Researcher: A lone tyrosine sits beside a strip of hydrophobic side chains and a polar loop on our target, a phage tail assembly protein from Enterobacterales.

The target sequence: MEKHALLYGVKVGDKVHTDFMVRIPVVRDTIEALRLTDEACGTTEGAAAGMYYRVAVMAQAITALGDLPKEAITPELLLDELNDDDFDIIDAQIEAIKKKRMDSNSSSAVTEPSSSPSDGTASASSKSAE

The starting 68-residue minibinder: SRRRLSPFLRAFFRIAENGPEDDMRIILKIVEDYFRGGRSDAMMQEMFGDNEEEVRELRERLERRLAQ

The two are predicted to dock like this:
Amino acid sequence: MEKHALLYGVKVGDKVHTDFMVRIPVVRDTIEALRLTDEACGTTEGAAAGMYYRVAVMAQAITALGDLPKEAITPELLLDELNDDDFDIIDAQIEAIKKKRMDSNSSSAVTEPSSSPSDGTASASSKSAE
Amino acid sequence: SRRRLSPFLRAFFRIAENGPEDDMRIILKIVEDYFRGGRSDAMMQEMFGDNEEEVRELRERLERRLAQ
């Protein structure tokens, strides 16, 4: 739902697209990315196929990139036009959404004891696991 | 065994049980590539990890399902 900004953006024609939105990939995205990788590389093993796969998963996960239509957000576009720093920005946002969801799922109360003496003056603890 | 299967393996087994045949075929292709030499690939390690026994079971199940 929230828009985020790329550092350099993706150039298509004379426009540079800098805003993006992402979602958490699902298994369907993995299946499609693997299919695309096999079609493009002829295999799914090896470093080139591995990079293509990662970019294909990201292309599926991007729900908006500037004002591009979704079908224009392809692995080839990202391979050709997405800067490494911007790849990291998009990837970091996907991980942030995953972490937020995990934290929400685990909000059912971990009052963690720890074998180490983190006492009740710790800001959040109680005690830690293990 | 219920060792922490990756989310990928859990989903691939569900597809092998009742998923579309086209999905089964691409999963089988990935599994074949894994055994053909992809075990050391970073992507394959993220997807399958140290679960070679489970990947062999997945391959056998997919082969059985697709042979019919």

How do they meet?

Modeller: Three binder helices cover target Val27, Ile31, Leu34 and Tyr53, while polar binder residues meet target Arg28, Arg35, Asp38 and the loop around Thr44. Every structure and outcome here is a computed view of the interface, with no lab measurement behind it. Each mutant carries one swap in the parent, meaning the best binder so far.

Researcher: Phe12, in binder helix 1, rests on target Ile31. Is F12I a help, a hindrance or neither?

Modeller: A predicted hindrance. The mutant has no reliable placement, so its contacts are unknown. Isoleucine may lack the ring's reach.

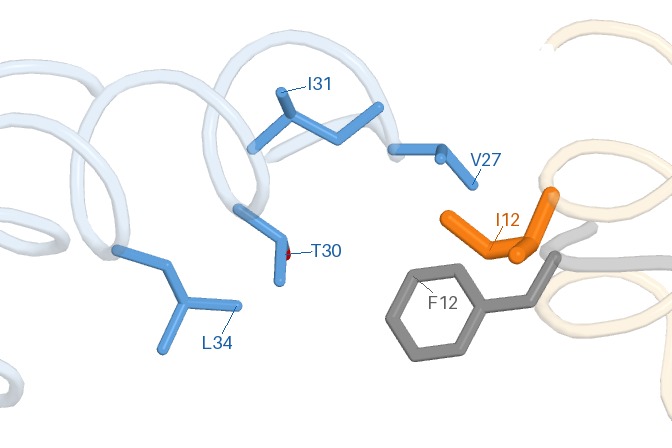
F12I near target Val27, Thr30, Ile31 and Leu34, with the old side chain gray, the new one orange and target residues blue. Throughout, dashed lines are the polar contacts of just the one model drawn; only those that persist from model to model count as bonds in the text.

Researcher: Arg36, in binder helix 2, only grazes target Glu45. If I introduce R36N, does binding go down?

Modeller: Yes, predicted binding drops, and the pose becomes uncertain. Arginine's charge may attract that glutamate even with little contact.

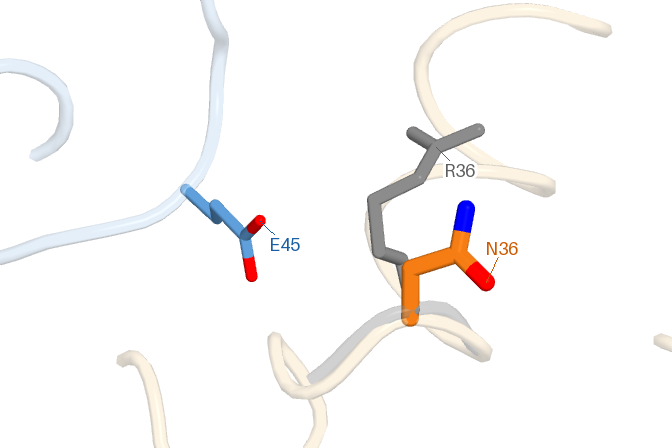
R36N laid onto the parent's pose, beside target Glu45.

Researcher: Categorise R36Q, at the same position: affinity-enhancing, reducing or neutral.

Modeller: Affinity-reducing, as modelled, again without a dependable pose. Both neutral amides fall short, which suggests the positive charge matters.

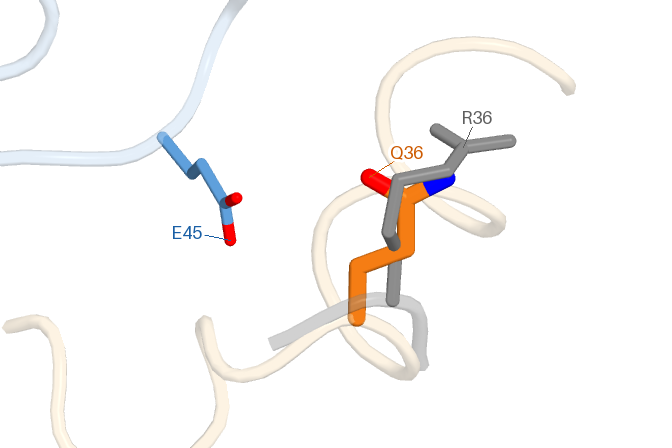
R36Q beside target Glu45.

Researcher: Ile26, in binder helix 2, lies against target Leu34 and Arg35. With I26V, would the binder hold on more firmly?

Modeller: Yes, far more firmly in the prediction, and this becomes the parent. Valine keeps both contacts and adds target Ile31, while binder Asp33 settles against target Glu45. The smaller side chain probably lets the helix seat better.

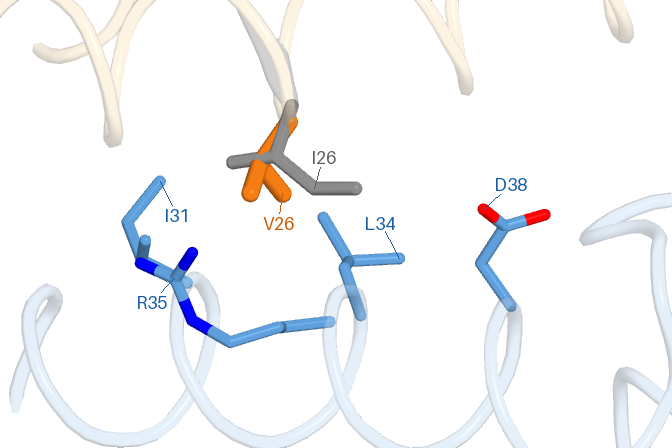
I26V among target Ile31, Leu34, Arg35 and Asp38.

Researcher: Asp41, in a binder loop, hydrogen-bonds to the backbone of target Gly46. What is your verdict on D41H?

Modeller: A large predicted hindrance. No convincing pose emerges. A bulky ring probably cannot replace the compact carboxylate that accepts this bond.

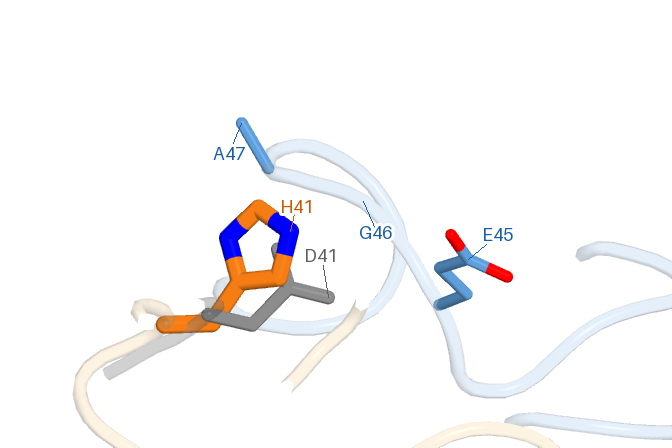
D41H near target Glu45, Gly46 and Ala47.

Researcher: Lys29, in binder helix 2, leans on target Asp38 and forms a salt bridge with it. Does K29N lower binding?

Modeller: Yes, it is expected to drop. Asparagine hydrogen-bonds to that aspartate, and binder Asp33 and Met44 lose their packing against target Glu45. A neutral bond seems a poor substitute for the charge pair.

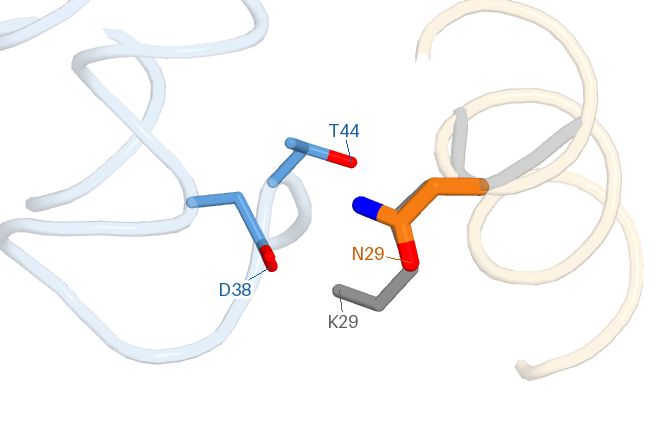
K29N near target Asp38 and Thr44, with the parent laid onto the new pose.

Researcher: Ile30, in binder helix 2, touches target Leu34. How would you categorise I30V?

Modeller: Affinity-enhancing in the prediction, so the parent now carries I26V+I30V. Valine touches target Leu34 and Thr44. Binder Lys29 gains a hydrogen bond to the backbone of target Gly42, though binder Asp23 loses its salt bridge to target Arg35. Less bulk may ease the helix toward the target loop.

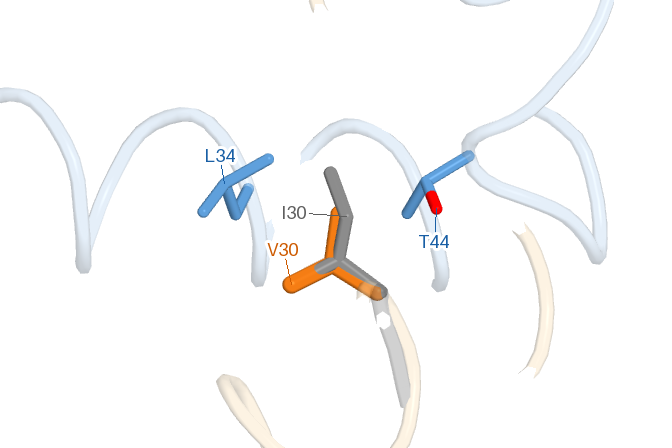
I30V beside target Leu34 and Thr44.

Researcher: Met47, in binder helix 3, sits against target Leu34 and Tyr53. Would M47W give a firmer hold?

Modeller: No, the modelled hold is far weaker. Tryptophan keeps both partners, but the binder shifts, and its Met43 leaves target Leu34 and Thr44 for Arg54. The rigid ring is probably too big here.

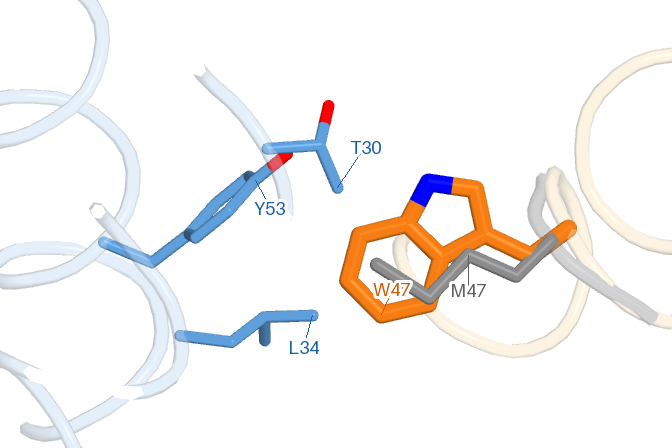
M47W near target Thr30, Leu34 and Tyr53, with the parent laid onto the new pose.

Researcher: Binder Lys29 now engages both target Asp38 and Gly42. Does K29F help or hinder?

Modeller: It is predicted to hinder greatly. The binder cannot be placed with confidence. Phenylalanine offers neither a charge nor a side-chain hydrogen bond, which may be why it fares worse than asparagine.

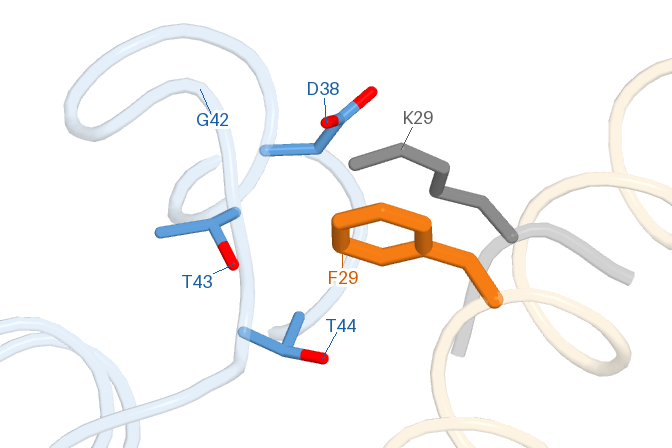
K29F near target Asp38, Gly42, Thr43 and Thr44.

Researcher: Met43, in binder helix 3, contacts target Leu34, Thr44 and Tyr53. If I introduce M43I, does binding fall?

Modeller: No, predicted binding holds steady, and the parent stays. Isoleucine touches target Gly50 and Tyr53, while binder Glu46 gains a salt bridge to target Arg54. The new contacts may offset those lost.

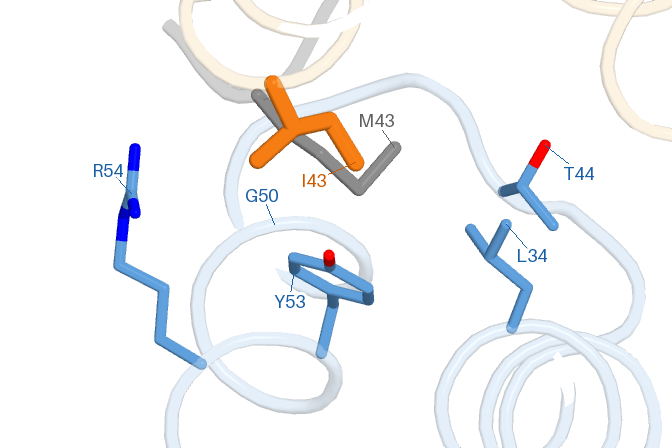
M43I among target Leu34, Thr44, Gly50, Tyr53 and Arg54.

Researcher: Binder Val30 nestles against target Leu34 and Thr44. Categorise V30P.

Modeller: Affinity-reducing, as computed. Proline keeps those contacts, but the pose moves: binder Phe12 and Ile27 lose target Ile31, and the bond to target Gly42 goes. Proline probably distorts helix 2.

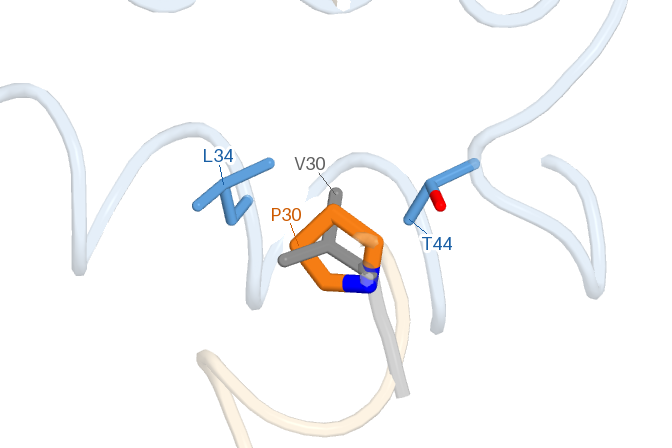
V30P beside target Leu34 and Thr44, with the parent laid onto the new pose.

Researcher: Back at binder Met43, against target Leu34, Thr44 and Tyr53, would M43Q hold on more firmly?

Modeller: No, about as firmly as before in the prediction, so it is not kept. Glutamine stays on target Tyr53 and hydrogen-bonds to the backbone of target Thr44, apparently a fair trade for the lost packing.

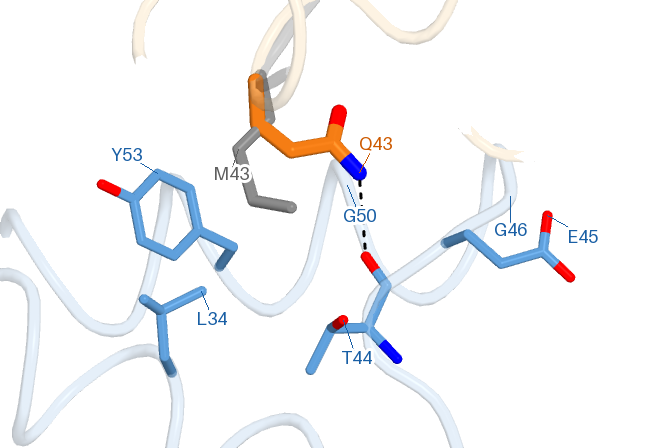
M43Q among target Leu34, Thr44, Glu45, Gly46, Gly50 and Tyr53.

Researcher: Asp33, in binder helix 2, hydrogen-bonds to the side chain and backbone of target Thr44 and touches Glu45, but lies near the like charge of target Asp38. Your verdict on D33L?

Modeller: A major hindrance to predicted binding, with no trustworthy pose. Losing the hydrogen bonds probably outweighs any relief from repulsion.

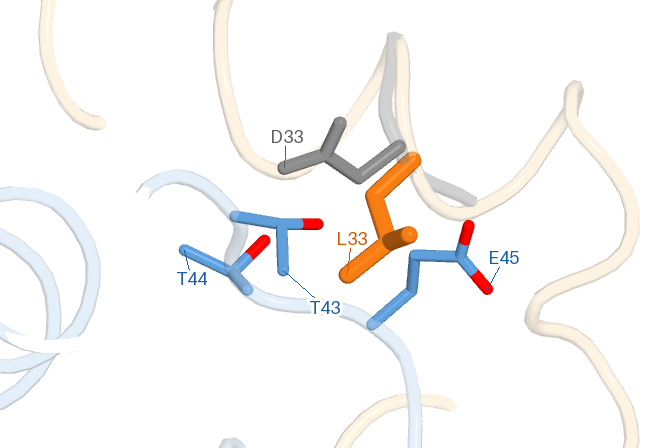
D33L laid onto the parent's pose, near target Thr43, Thr44 and Glu45.

Researcher: Phe8, in binder helix 1, rests on target Thr30. Does binding go down with F8Y?

Modeller: No, it is expected to stay level, and the parent is unchanged. Tyrosine makes the same contact, so its hydroxyl seems to add little.

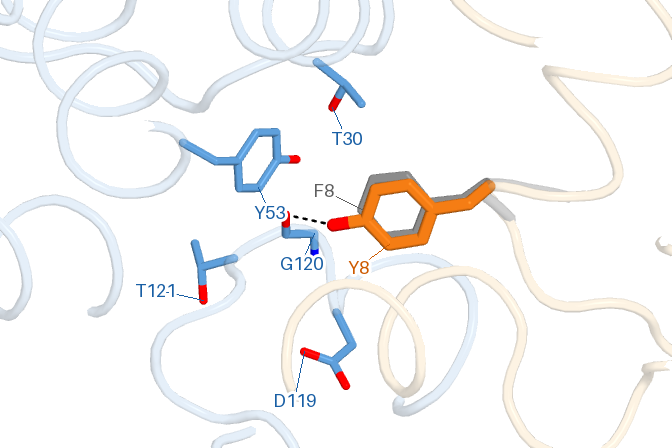
F8Y with target Thr30, Tyr53, Asp119, Gly120 and Thr121, the parent laid onto the new pose.

Researcher: Met44, in binder helix 3, lies against target Glu45. Which category fits M44Y?

Modeller: Predicted to reduce affinity. Tyrosine keeps that contact and adds hydrogen bonds to target Thr44 and Glu45, while binder Asp33 loses its packing on the glutamate. These contacts do not readily explain the decline.

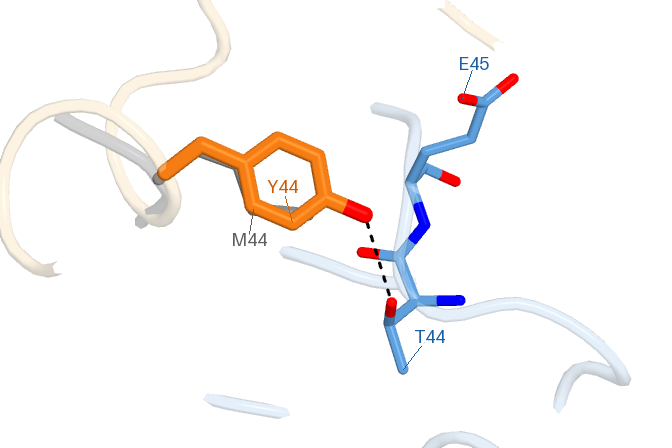
M44Y beside target Thr44 and Glu45.

Researcher: Gly37, in a binder loop, just brushes target Glu45. Would G37R tighten the hold?

Modeller: No, the modelled hold loosens. Arginine lies against that glutamate and forms a salt bridge, so the contacts leave the loss unexplained. The loop may need glycine's backbone freedom.

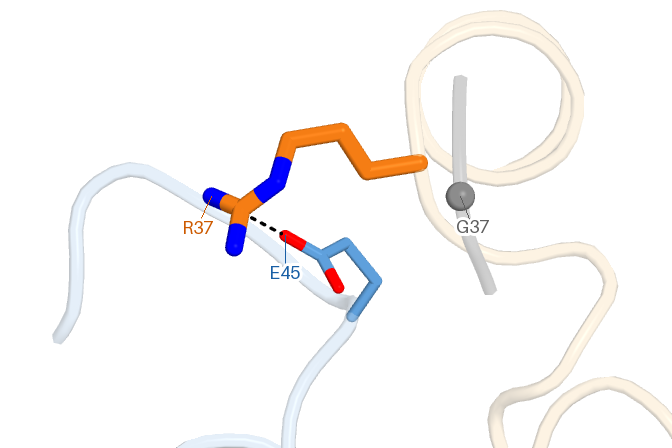
G37R beside target Glu45.

Researcher: D33E lengthens the binder aspartate that bonds to target Thr44. Help, hindrance or neither?

Modeller: A large hindrance, as predicted. Glutamate still bonds to target Thr44, adds Thr43 and stays near Asp38, but no longer rests on Glu45. That hardly explains so large a loss, though the longer chain may be strained.

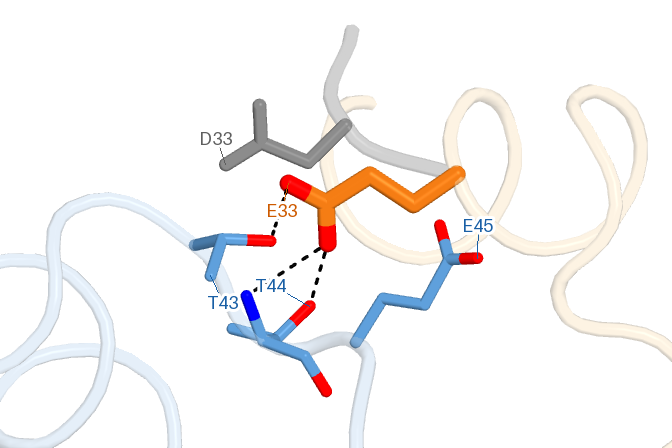
D33E near target Thr43, Thr44 and Glu45.

Researcher: Binder Val26 fits against target Ile31, Leu34 and Arg35. If I introduce V26S, does binding drop?

Modeller: Yes, predicted binding drops sharply. Serine scarcely reaches target Ile31 and Arg35, and the pose shifts. Binder Phe12 loses target Ile31, and binder Lys29 loses target Gly42. Serine is probably too small and polar for this patch.

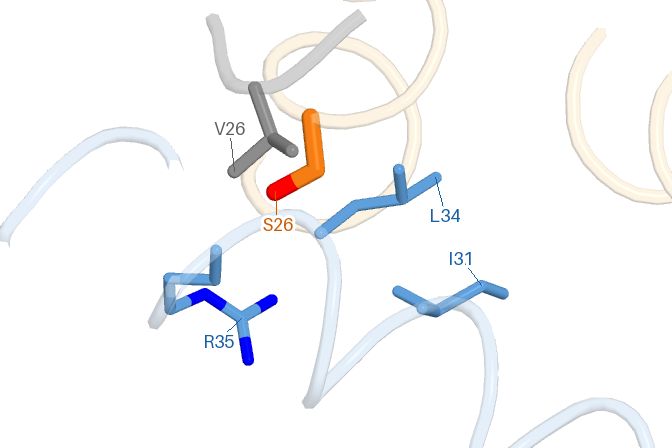
V26S near target Ile31, Leu34 and Arg35.

Researcher: Which design ranks highest overall?

Modeller: I26V+I30V, which ranks far above the start and has a confidently predicted interface.

Its sequence: SRRRLSPFLRAFFRIAENGPEDDMRVILKVVEDYFRGGRSDAMMQEMFGDNEEEVRELRERLERRLAQ

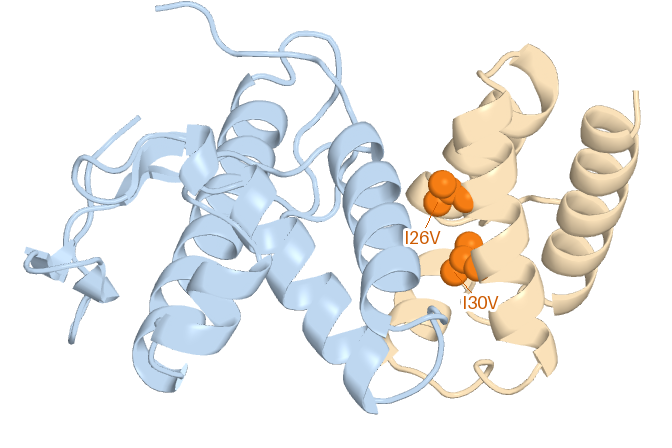
The whole complex, with the target pale blue, the binder pale orange and the I26V+I30V side chains as orange spheres.

Researcher: So what does this target want from a binder?

Modeller: The predictions favor compact hydrophobic side chains at binder positions 26 and 30, over target Ile31, Leu34 and Thr44. Valine outranks isoleucine at both. Around them, they favor phenylalanine at 12 and flexible methionine at 47.

On the polar side, they favor binder Lys29 against target Asp38, the short carboxylates of binder Asp33 and Asp41 bonding to the target loop, and binder Arg36 near target Glu45. Binder position 8 accepts phenylalanine or tyrosine, and 43 accepts methionine, isoleucine or glutamine.

In the binder, they argue against serine at 26, proline at 30, tyrosine at 44 and tryptophan at 47, and against replacing Gly37, lengthening Asp33 or removing the charges at 29, 33, 36 and 41. An extra hydrogen bond or salt bridge does not by itself improve predicted binding.